Side-chain changes in an antibody Fv designed against a DUF2007 protein

The target was a DUF2007 domain-containing protein from Bacteroidota.

Target sequence: MEKDWKKIQVYNSAVEAEIVKQMLEENGVHAVLLNKQDSSYLFGKIELYVHEDMEQEALRLIKDNEENNIGAEDVN

Starting Fv, numbered sequentially along each chain: VH: EVQLQQSGPELVQPGASVKISCKTSGYNFLFLVMHWVKQSHGKSLEWIGGIRADTDGASYKQSFKDKATLTVDKSSSTAYMELNSLTSEDSAVYYCATNQGDYWGQGTLVTVSA VL: DILLTQSPAILSVSPGERVSFSCRASQSISDDLHWFQQRINGSPRLLIEYTSIKGSGIPSRFSGSGSGTDFTLTINSVESEDIADYYCQQDHNLPYTFGSGTKLEIK

All structures and binding effects described here were computed rather than measured.

The first round tried heavy-chain I51R in CDR-H2, where the isoleucine only grazed target Phe43. Following this change, predicted binding was reduced. The arginine was just as peripheral, and although heavy-chain Arg52 and Asn99 gained hydrogen bonds to the target, the contacts did not explain the decline.

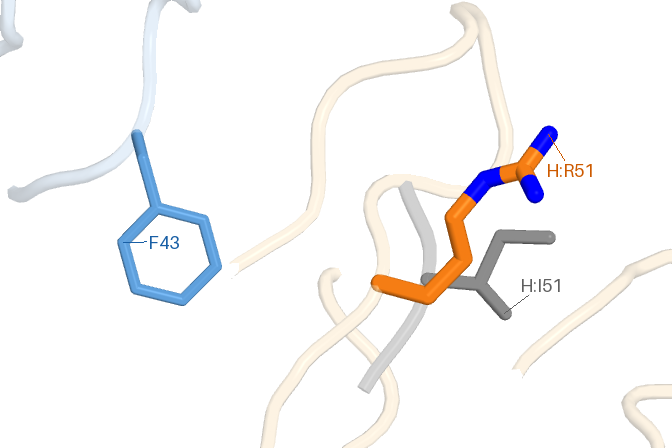
Heavy-chain I51R near target Phe43, with the old side chain gray, the new one orange and target residues blue. Here and below, any dashes link polar atoms that lie close in one sampled model; the description keeps to bonds found in a majority of the models.

The second round paired heavy-chain N28Q and R52F. Asn28 had brushed target Val75, while Arg52 had hydrogen-bonded to the backbone of target Asn12 and lain against Leu42 and Phe43. The predicted outcome was a large loss of binding, with no reliable bound structure. Phenylalanine cannot donate arginine's hydrogen bond, a plausible cause, though neither change was tested alone.

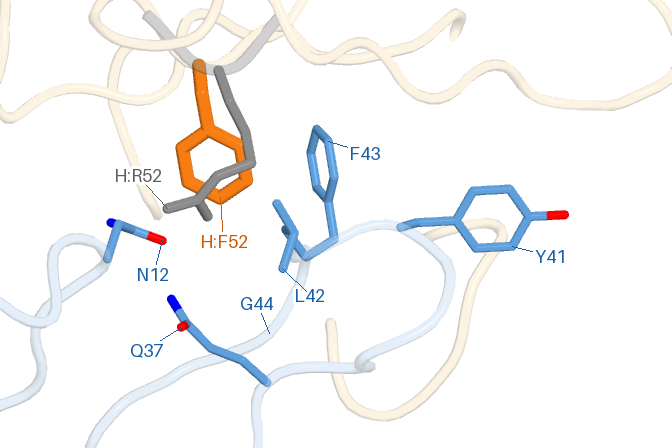
Heavy-chain R52F with target Asn12, Leu42 and Phe43.

Next came heavy-chain G101L, at a CDR-H3 site without lasting target contact, and light-chain L94F, whose leucine rested on target Phe43. Checked in silico, the pair looked like a downgrade. The phenylalanine reached target Asp38 and Tyr41 as well as Phe43, but the binder shifted, and heavy-chain Arg52 traded its backbone bond to target Asn12 for one to Leu42. The larger ring may have displaced the binder.

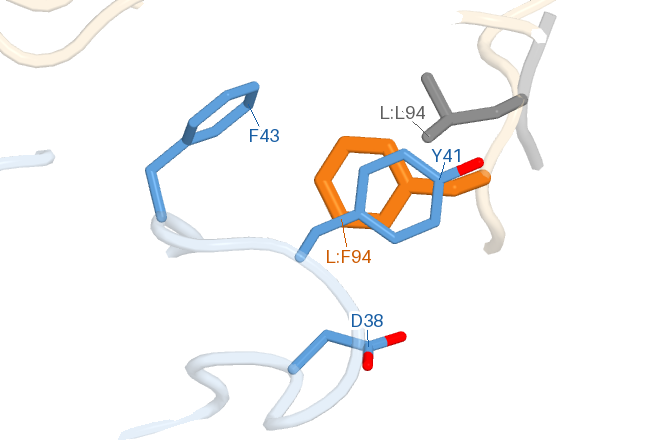
Light-chain L94F with target Asp38, Tyr41 and Phe43.

The fourth round tested heavy-chain G101L alone, again replacing the non-contacting glycine. In silico, affinity was on par with the running best. The leucine also made no persistent contact, and hydrogen bonds gained elsewhere brought no clear benefit. This pointed to light-chain L94F as the likely liability in the preceding pair.

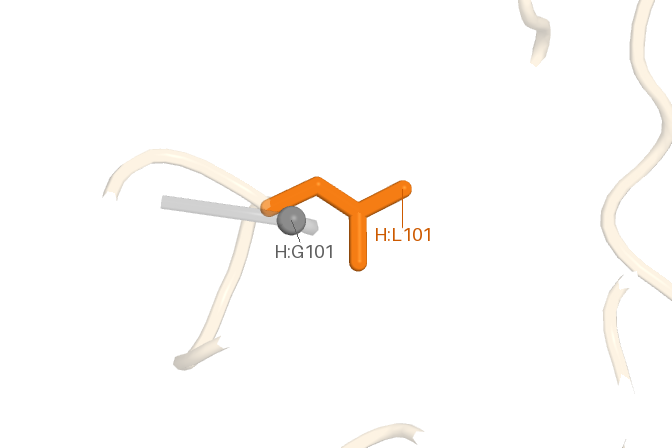
Heavy-chain G101L, with no target residue near enough to draw.

Heavy-chain F31D then replaced a CDR-H1 ring that lay across target Ser13 and the helical residues Val15 and Glu16. Predicted binding was diminished by it. The aspartate hydrogen-bonded to Ser13 but gave up the packing on the helix and put a negative charge beside Glu16. One polar bond was probably poor compensation for lost nonpolar surface and added repulsion.

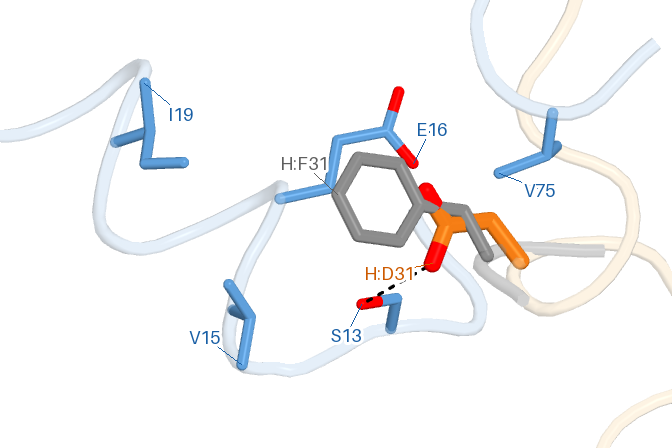
Heavy-chain F31D with target Ser13, Val15 and Glu16.

The sixth round combined heavy-chain G50M with light-chain Y50H. The glycine sat at the edge of target Phe43, and the tyrosine leaned on target Val10 and Lys45. With these changes, the binder was predicted to rank far below the running best, and its placement was uncertain. Crowding near Phe43 or poorer coverage by the smaller ring could have been responsible.

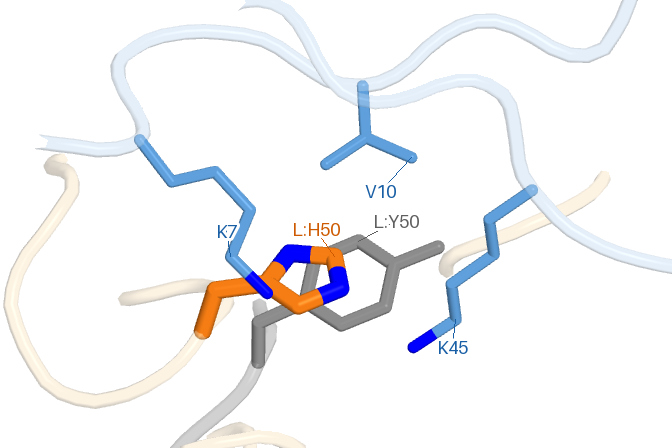
Light-chain Y50H with target Lys7, Val10 and Lys45.

The seventh round made heavy-chain V33N together with light-chain D31L, Y50I and L94F. On the target, these positions had respectively packed against Asn12 and Phe43, formed a salt bridge with Lys7, covered Val10 and Lys45, and touched Phe43. Following the changes, predicted binding was sharply reduced, and no dependable complex emerged. A charge pair had been removed and several packing surfaces altered at once, so blame could not be assigned.

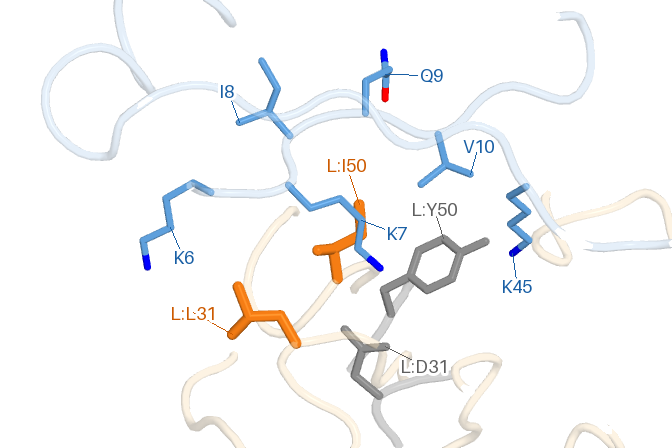
Light-chain Y50I and D31L with target Lys7, Val10 and Lys45.

Light-chain S52Y altered a CDR-L2 serine that had no regular contact with the target. The computed outcome was a gain in binding, and this variant became the running best. The tyrosine made no steady contact either, but new hydrogen bonds joined heavy-chain Arg52 and Gln100 to the backbone of target Leu42 and Val10, and the light-chain Asp91 backbone to target Lys45. The effect was presumably indirect, though similar bonds had appeared in round four without benefit.

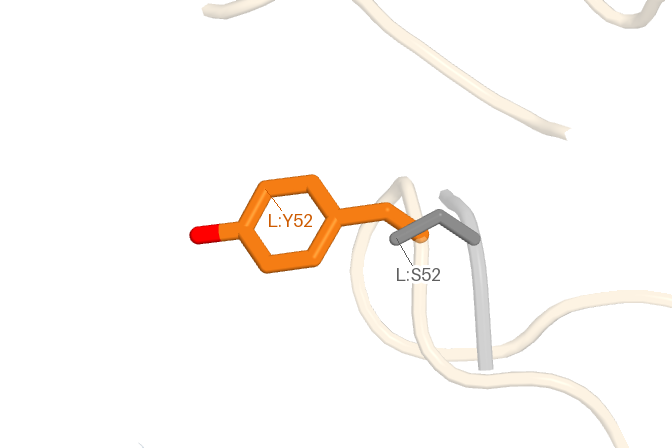
Light-chain S52Y, with no target residue within drawing range.

The ninth round joined heavy-chain Y27H and N28I in CDR-H1. Tyr27 had hydrogen-bonded to target Glu16, and Asn28 had skimmed target Val75. Checked in silico, the pair looked like a step down. The histidine scarcely reached Glu16, the isoleucine only brushed target Ala72, and heavy-chain Gln100 lost its bond to target Val10. Histidine may have been too short to replace the tyrosine hydroxyl, although that change was not isolated.

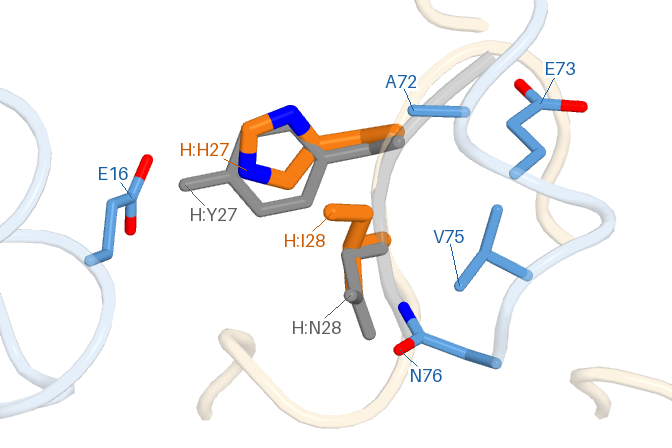
Heavy-chain N28I and Y27H with target Glu16, Ala72 and Val75.

Heavy-chain G57L added a side chain where CDR-H2 passed lightly over target Leu42 and Phe43. In silico, the variant's affinity about matched that of the running best, and it was not kept. The leucine settled against Leu42, a natural nonpolar pairing that apparently added little by itself.

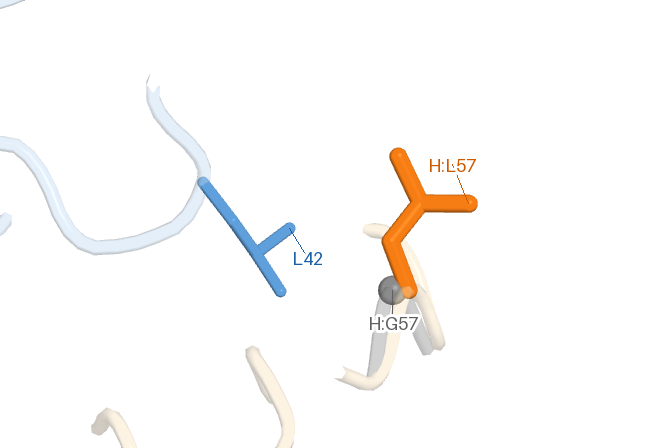
Heavy-chain G57L with target Leu42.

The eleventh round examined light-chain I53P, where the isoleucine lay against the target's strand residues Lys7 and Ile8. Modelled binding was diminished by it. Proline kept no stable contact, and heavy-chain Gln100 lost its bond to target Val10. The compact ring probably could not reach the strand and may have constrained CDR-L2.

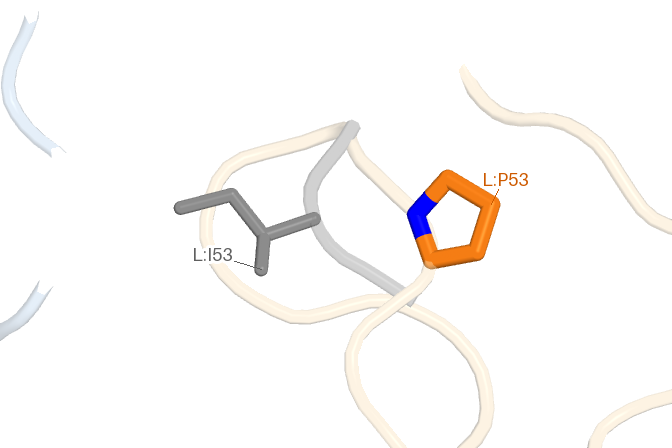
Light-chain I53P, with the earlier binder overlaid on the variant's pose and no target residue near enough to draw.

The twelfth round revisited heavy-chain I51R alongside light-chain Y96F. The isoleucine grazed target Phe43, and the CDR-L3 tyrosine packed against it. With both changes, the binder was predicted to rank above the running best, which it replaced. Light-chain Phe96 kept the packing and heavy-chain Arg51 stayed peripheral, while heavy-chain Arg52 gained a bond to the Phe43 backbone and Tyr27 packed on target Glu16. Dropping a hydroxyl may have suited the nonpolar surroundings of Phe43, but Y96F was never tested alone, and I51R may have behaved differently in this background.

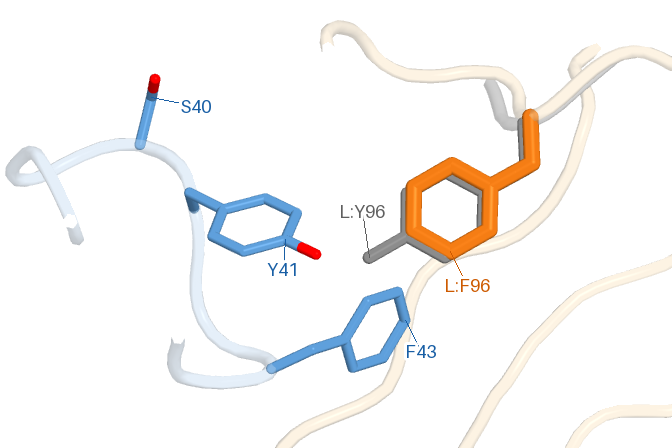
Light-chain Y96F with target Ser40, Tyr41 and Phe43.

Heavy-chain G57L then returned with light-chain S30E, D91N and L94V. Gly57 had been just in reach of target Leu42, and Ser30 had no steady partner. Asp91 had held target Lys45 through a salt bridge and a backbone hydrogen bond, and Leu94 had rested on target Phe43. Following these changes, predicted binding was enhanced, and all were carried forward in a new running best.

Heavy-chain Leu57 now covered target Leu42 and Phe43, while light-chain Asn91 and Val94 made only glancing contacts. Light-chain Glu30 and Asp32 hydrogen-bonded to target Tyr41, and light-chain Asp31 picked up a salt bridge to Lys45. The gain seemed to reflect CDR-L1 taking a larger share of the interface, but no single change could be credited.

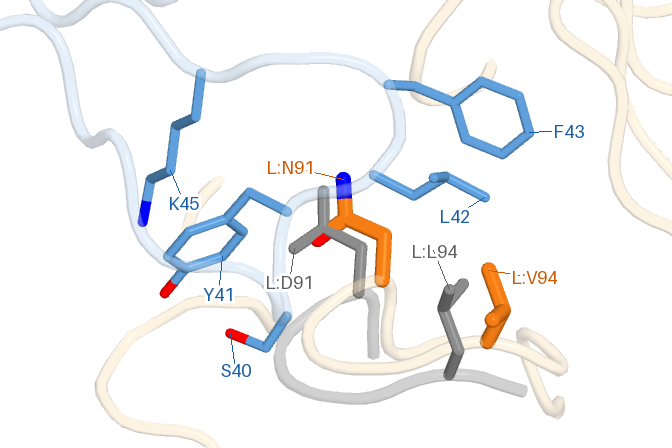
Light-chain L94V and D91N with target Tyr41, Leu42, Phe43 and Lys45.

The fourteenth round tried heavy-chain G50H, at the glycine bordering target Phe43. The computed outcome was a severe loss of binding. The histidine packed on Phe43 and some other contacts formed, but heavy-chain Ser59 lost Phe43, heavy-chain Tyr27 lost its packing on target Glu16, and light-chain Glu30 lost its bond to target Tyr41. Glycine probably left room that Phe43 needed, a reading consistent with the earlier methionine variant.

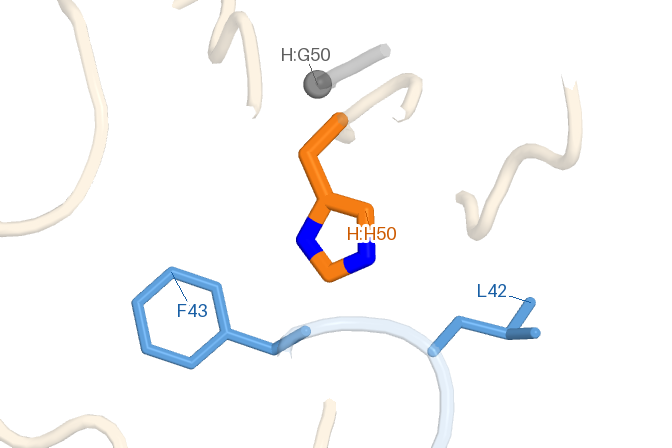
Heavy-chain G50H with target Leu42 and Phe43.

Light-chain I53M again replaced the isoleucine lying on target Lys7 and Ile8. Checked in silico, it looked like a wash, and the running best stood. Methionine preserved those contacts and extended to target Gln9. Set beside the proline result, this suggested that a nonpolar side chain long enough to reach the strand sufficed.

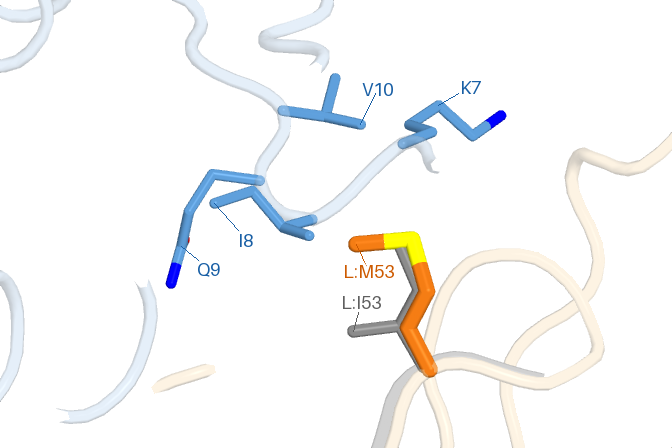
Light-chain I53M with target Lys7, Ile8 and Gln9.

The sixteenth round combined heavy-chain G26R and Y27D with light-chain D31N and Y52G. The Gly26 backbone had hydrogen-bonded to target Glu73, and Tyr27 had bonded to and packed on target Glu16. Asp31 had paired with target Lys7 and Lys45, close to Glu47, and Tyr52 had grazed Lys7. In silico, affinity fell far below that of the running best, with no trustworthy binding geometry. Placing an acid by Glu16 and removing one from the lysines were both plausible causes.

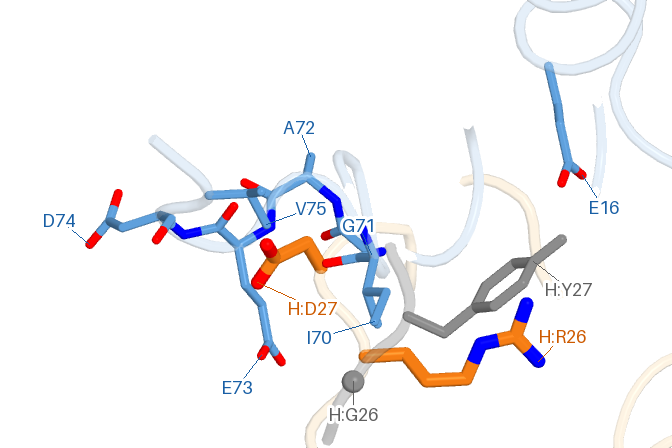
Heavy-chain Y27D and G26R with target Glu16 and Glu73, the variant overlaid on the earlier design's pose.

Light-chain D31E and D32V were examined next. Both aspartates formed salt bridges with target Lys45, while Asp31 also engaged target Lys7 and Asp32 packed on and hydrogen-bonded to target Tyr41. Predicted binding was greatly diminished, and the complex could not be modelled with confidence. Valine could supply neither charge nor a side-chain hydrogen bond, and the longer glutamate may have fitted poorly near target Glu47, but the effects were not separated.

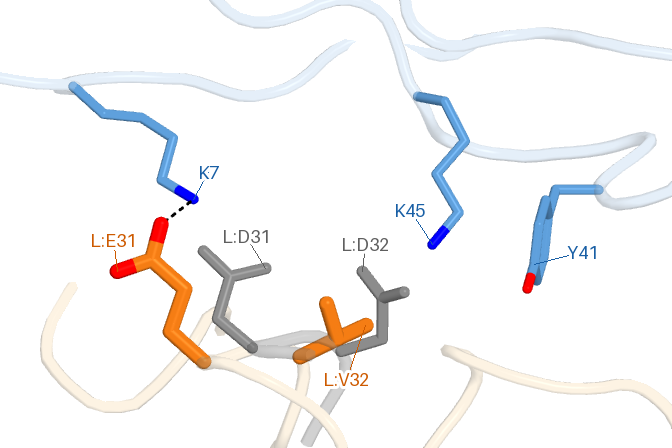
Light-chain D31E and D32V with target Lys7, Tyr41 and Lys45.

The eighteenth round paired heavy-chain S59Y, whose serine touched target Phe43, with light-chain D32Q, whose aspartate held target Tyr41 and Lys45. With this pair, the binder was predicted to rank far below the running best. The tyrosine hydrogen-bonded to the backbone of target Ser40, while the glutamine found no lasting partner. The binder shifted, bringing heavy-chain Asp102 to Lys45 but costing heavy-chain Tyr27 and Phe31 their contacts with target Glu16 and Val15, respectively. Added bulk, lost charge or both may have moved it.

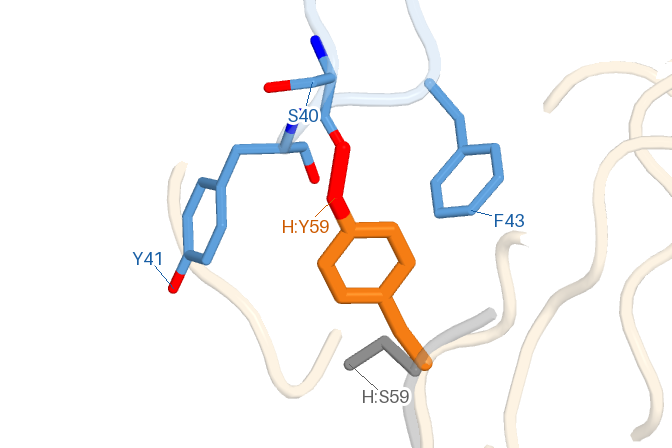
Heavy-chain S59Y with target Ser40, Tyr41 and Phe43, the earlier binder overlaid on the variant's pose.

The best design overall came from round thirteen, carrying heavy-chain I51R and G57L and light-chain S30E, S52Y, D91N, L94V and Y96F. It was predicted to bind far better than the starting Fv, through a confidently modelled interface.

Final sequence: VH: EVQLQQSGPELVQPGASVKISCKTSGYNFLFLVMHWVKQSHGKSLEWIGGRRADTDLASYKQSFKDKATLTVDKSSSTAYMELNSLTSEDSAVYYCATNQGDYWGQGTLVTVSA VL: DILLTQSPAILSVSPGERVSFSCRASQSIEDDLHWFQQRINGSPRLLIEYTYIKGSGIPSRFSGSGSGTDFTLTINSVESEDIADYYCQQNHNVPFTFGSGTKLEIK

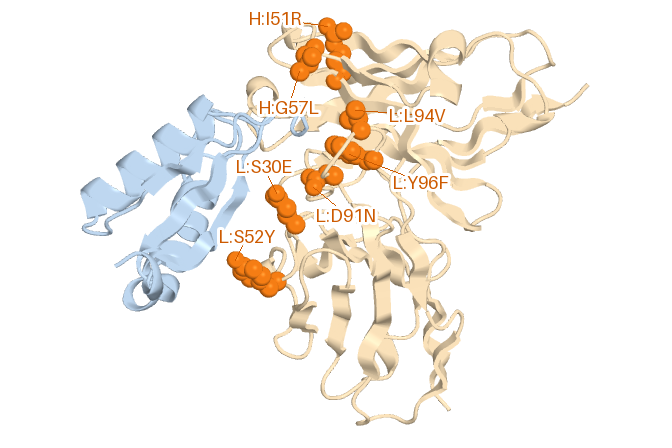
The whole final complex, with the target pale blue, the binder pale orange and side chains differing from the start as orange spheres.

The predictions favored a close, largely nonpolar enclosure for target Phe43, formed by heavy-chain Val33, His35, Trp47, Leu57 and Ser59 and light-chain Phe96, with heavy-chain Arg52 donating hydrogen bonds to the target backbone. At the target helix they favored aromatics, heavy-chain Tyr27 bonding to Glu16 and Phe31 covering Val15. On the light chain they favored acidic Glu30, Asp31 and Asp32 facing target Tyr41, Lys7 and Lys45, with Tyr50 over target Val10 and isoleucine or methionine at position 53, though several of these preferences rested on combined changes. They disfavored an acid beside target Glu16, proline at light-chain 53, and added bulk at heavy-chain 50 or, probably, light-chain 94, where new contacts came at the expense of existing ones.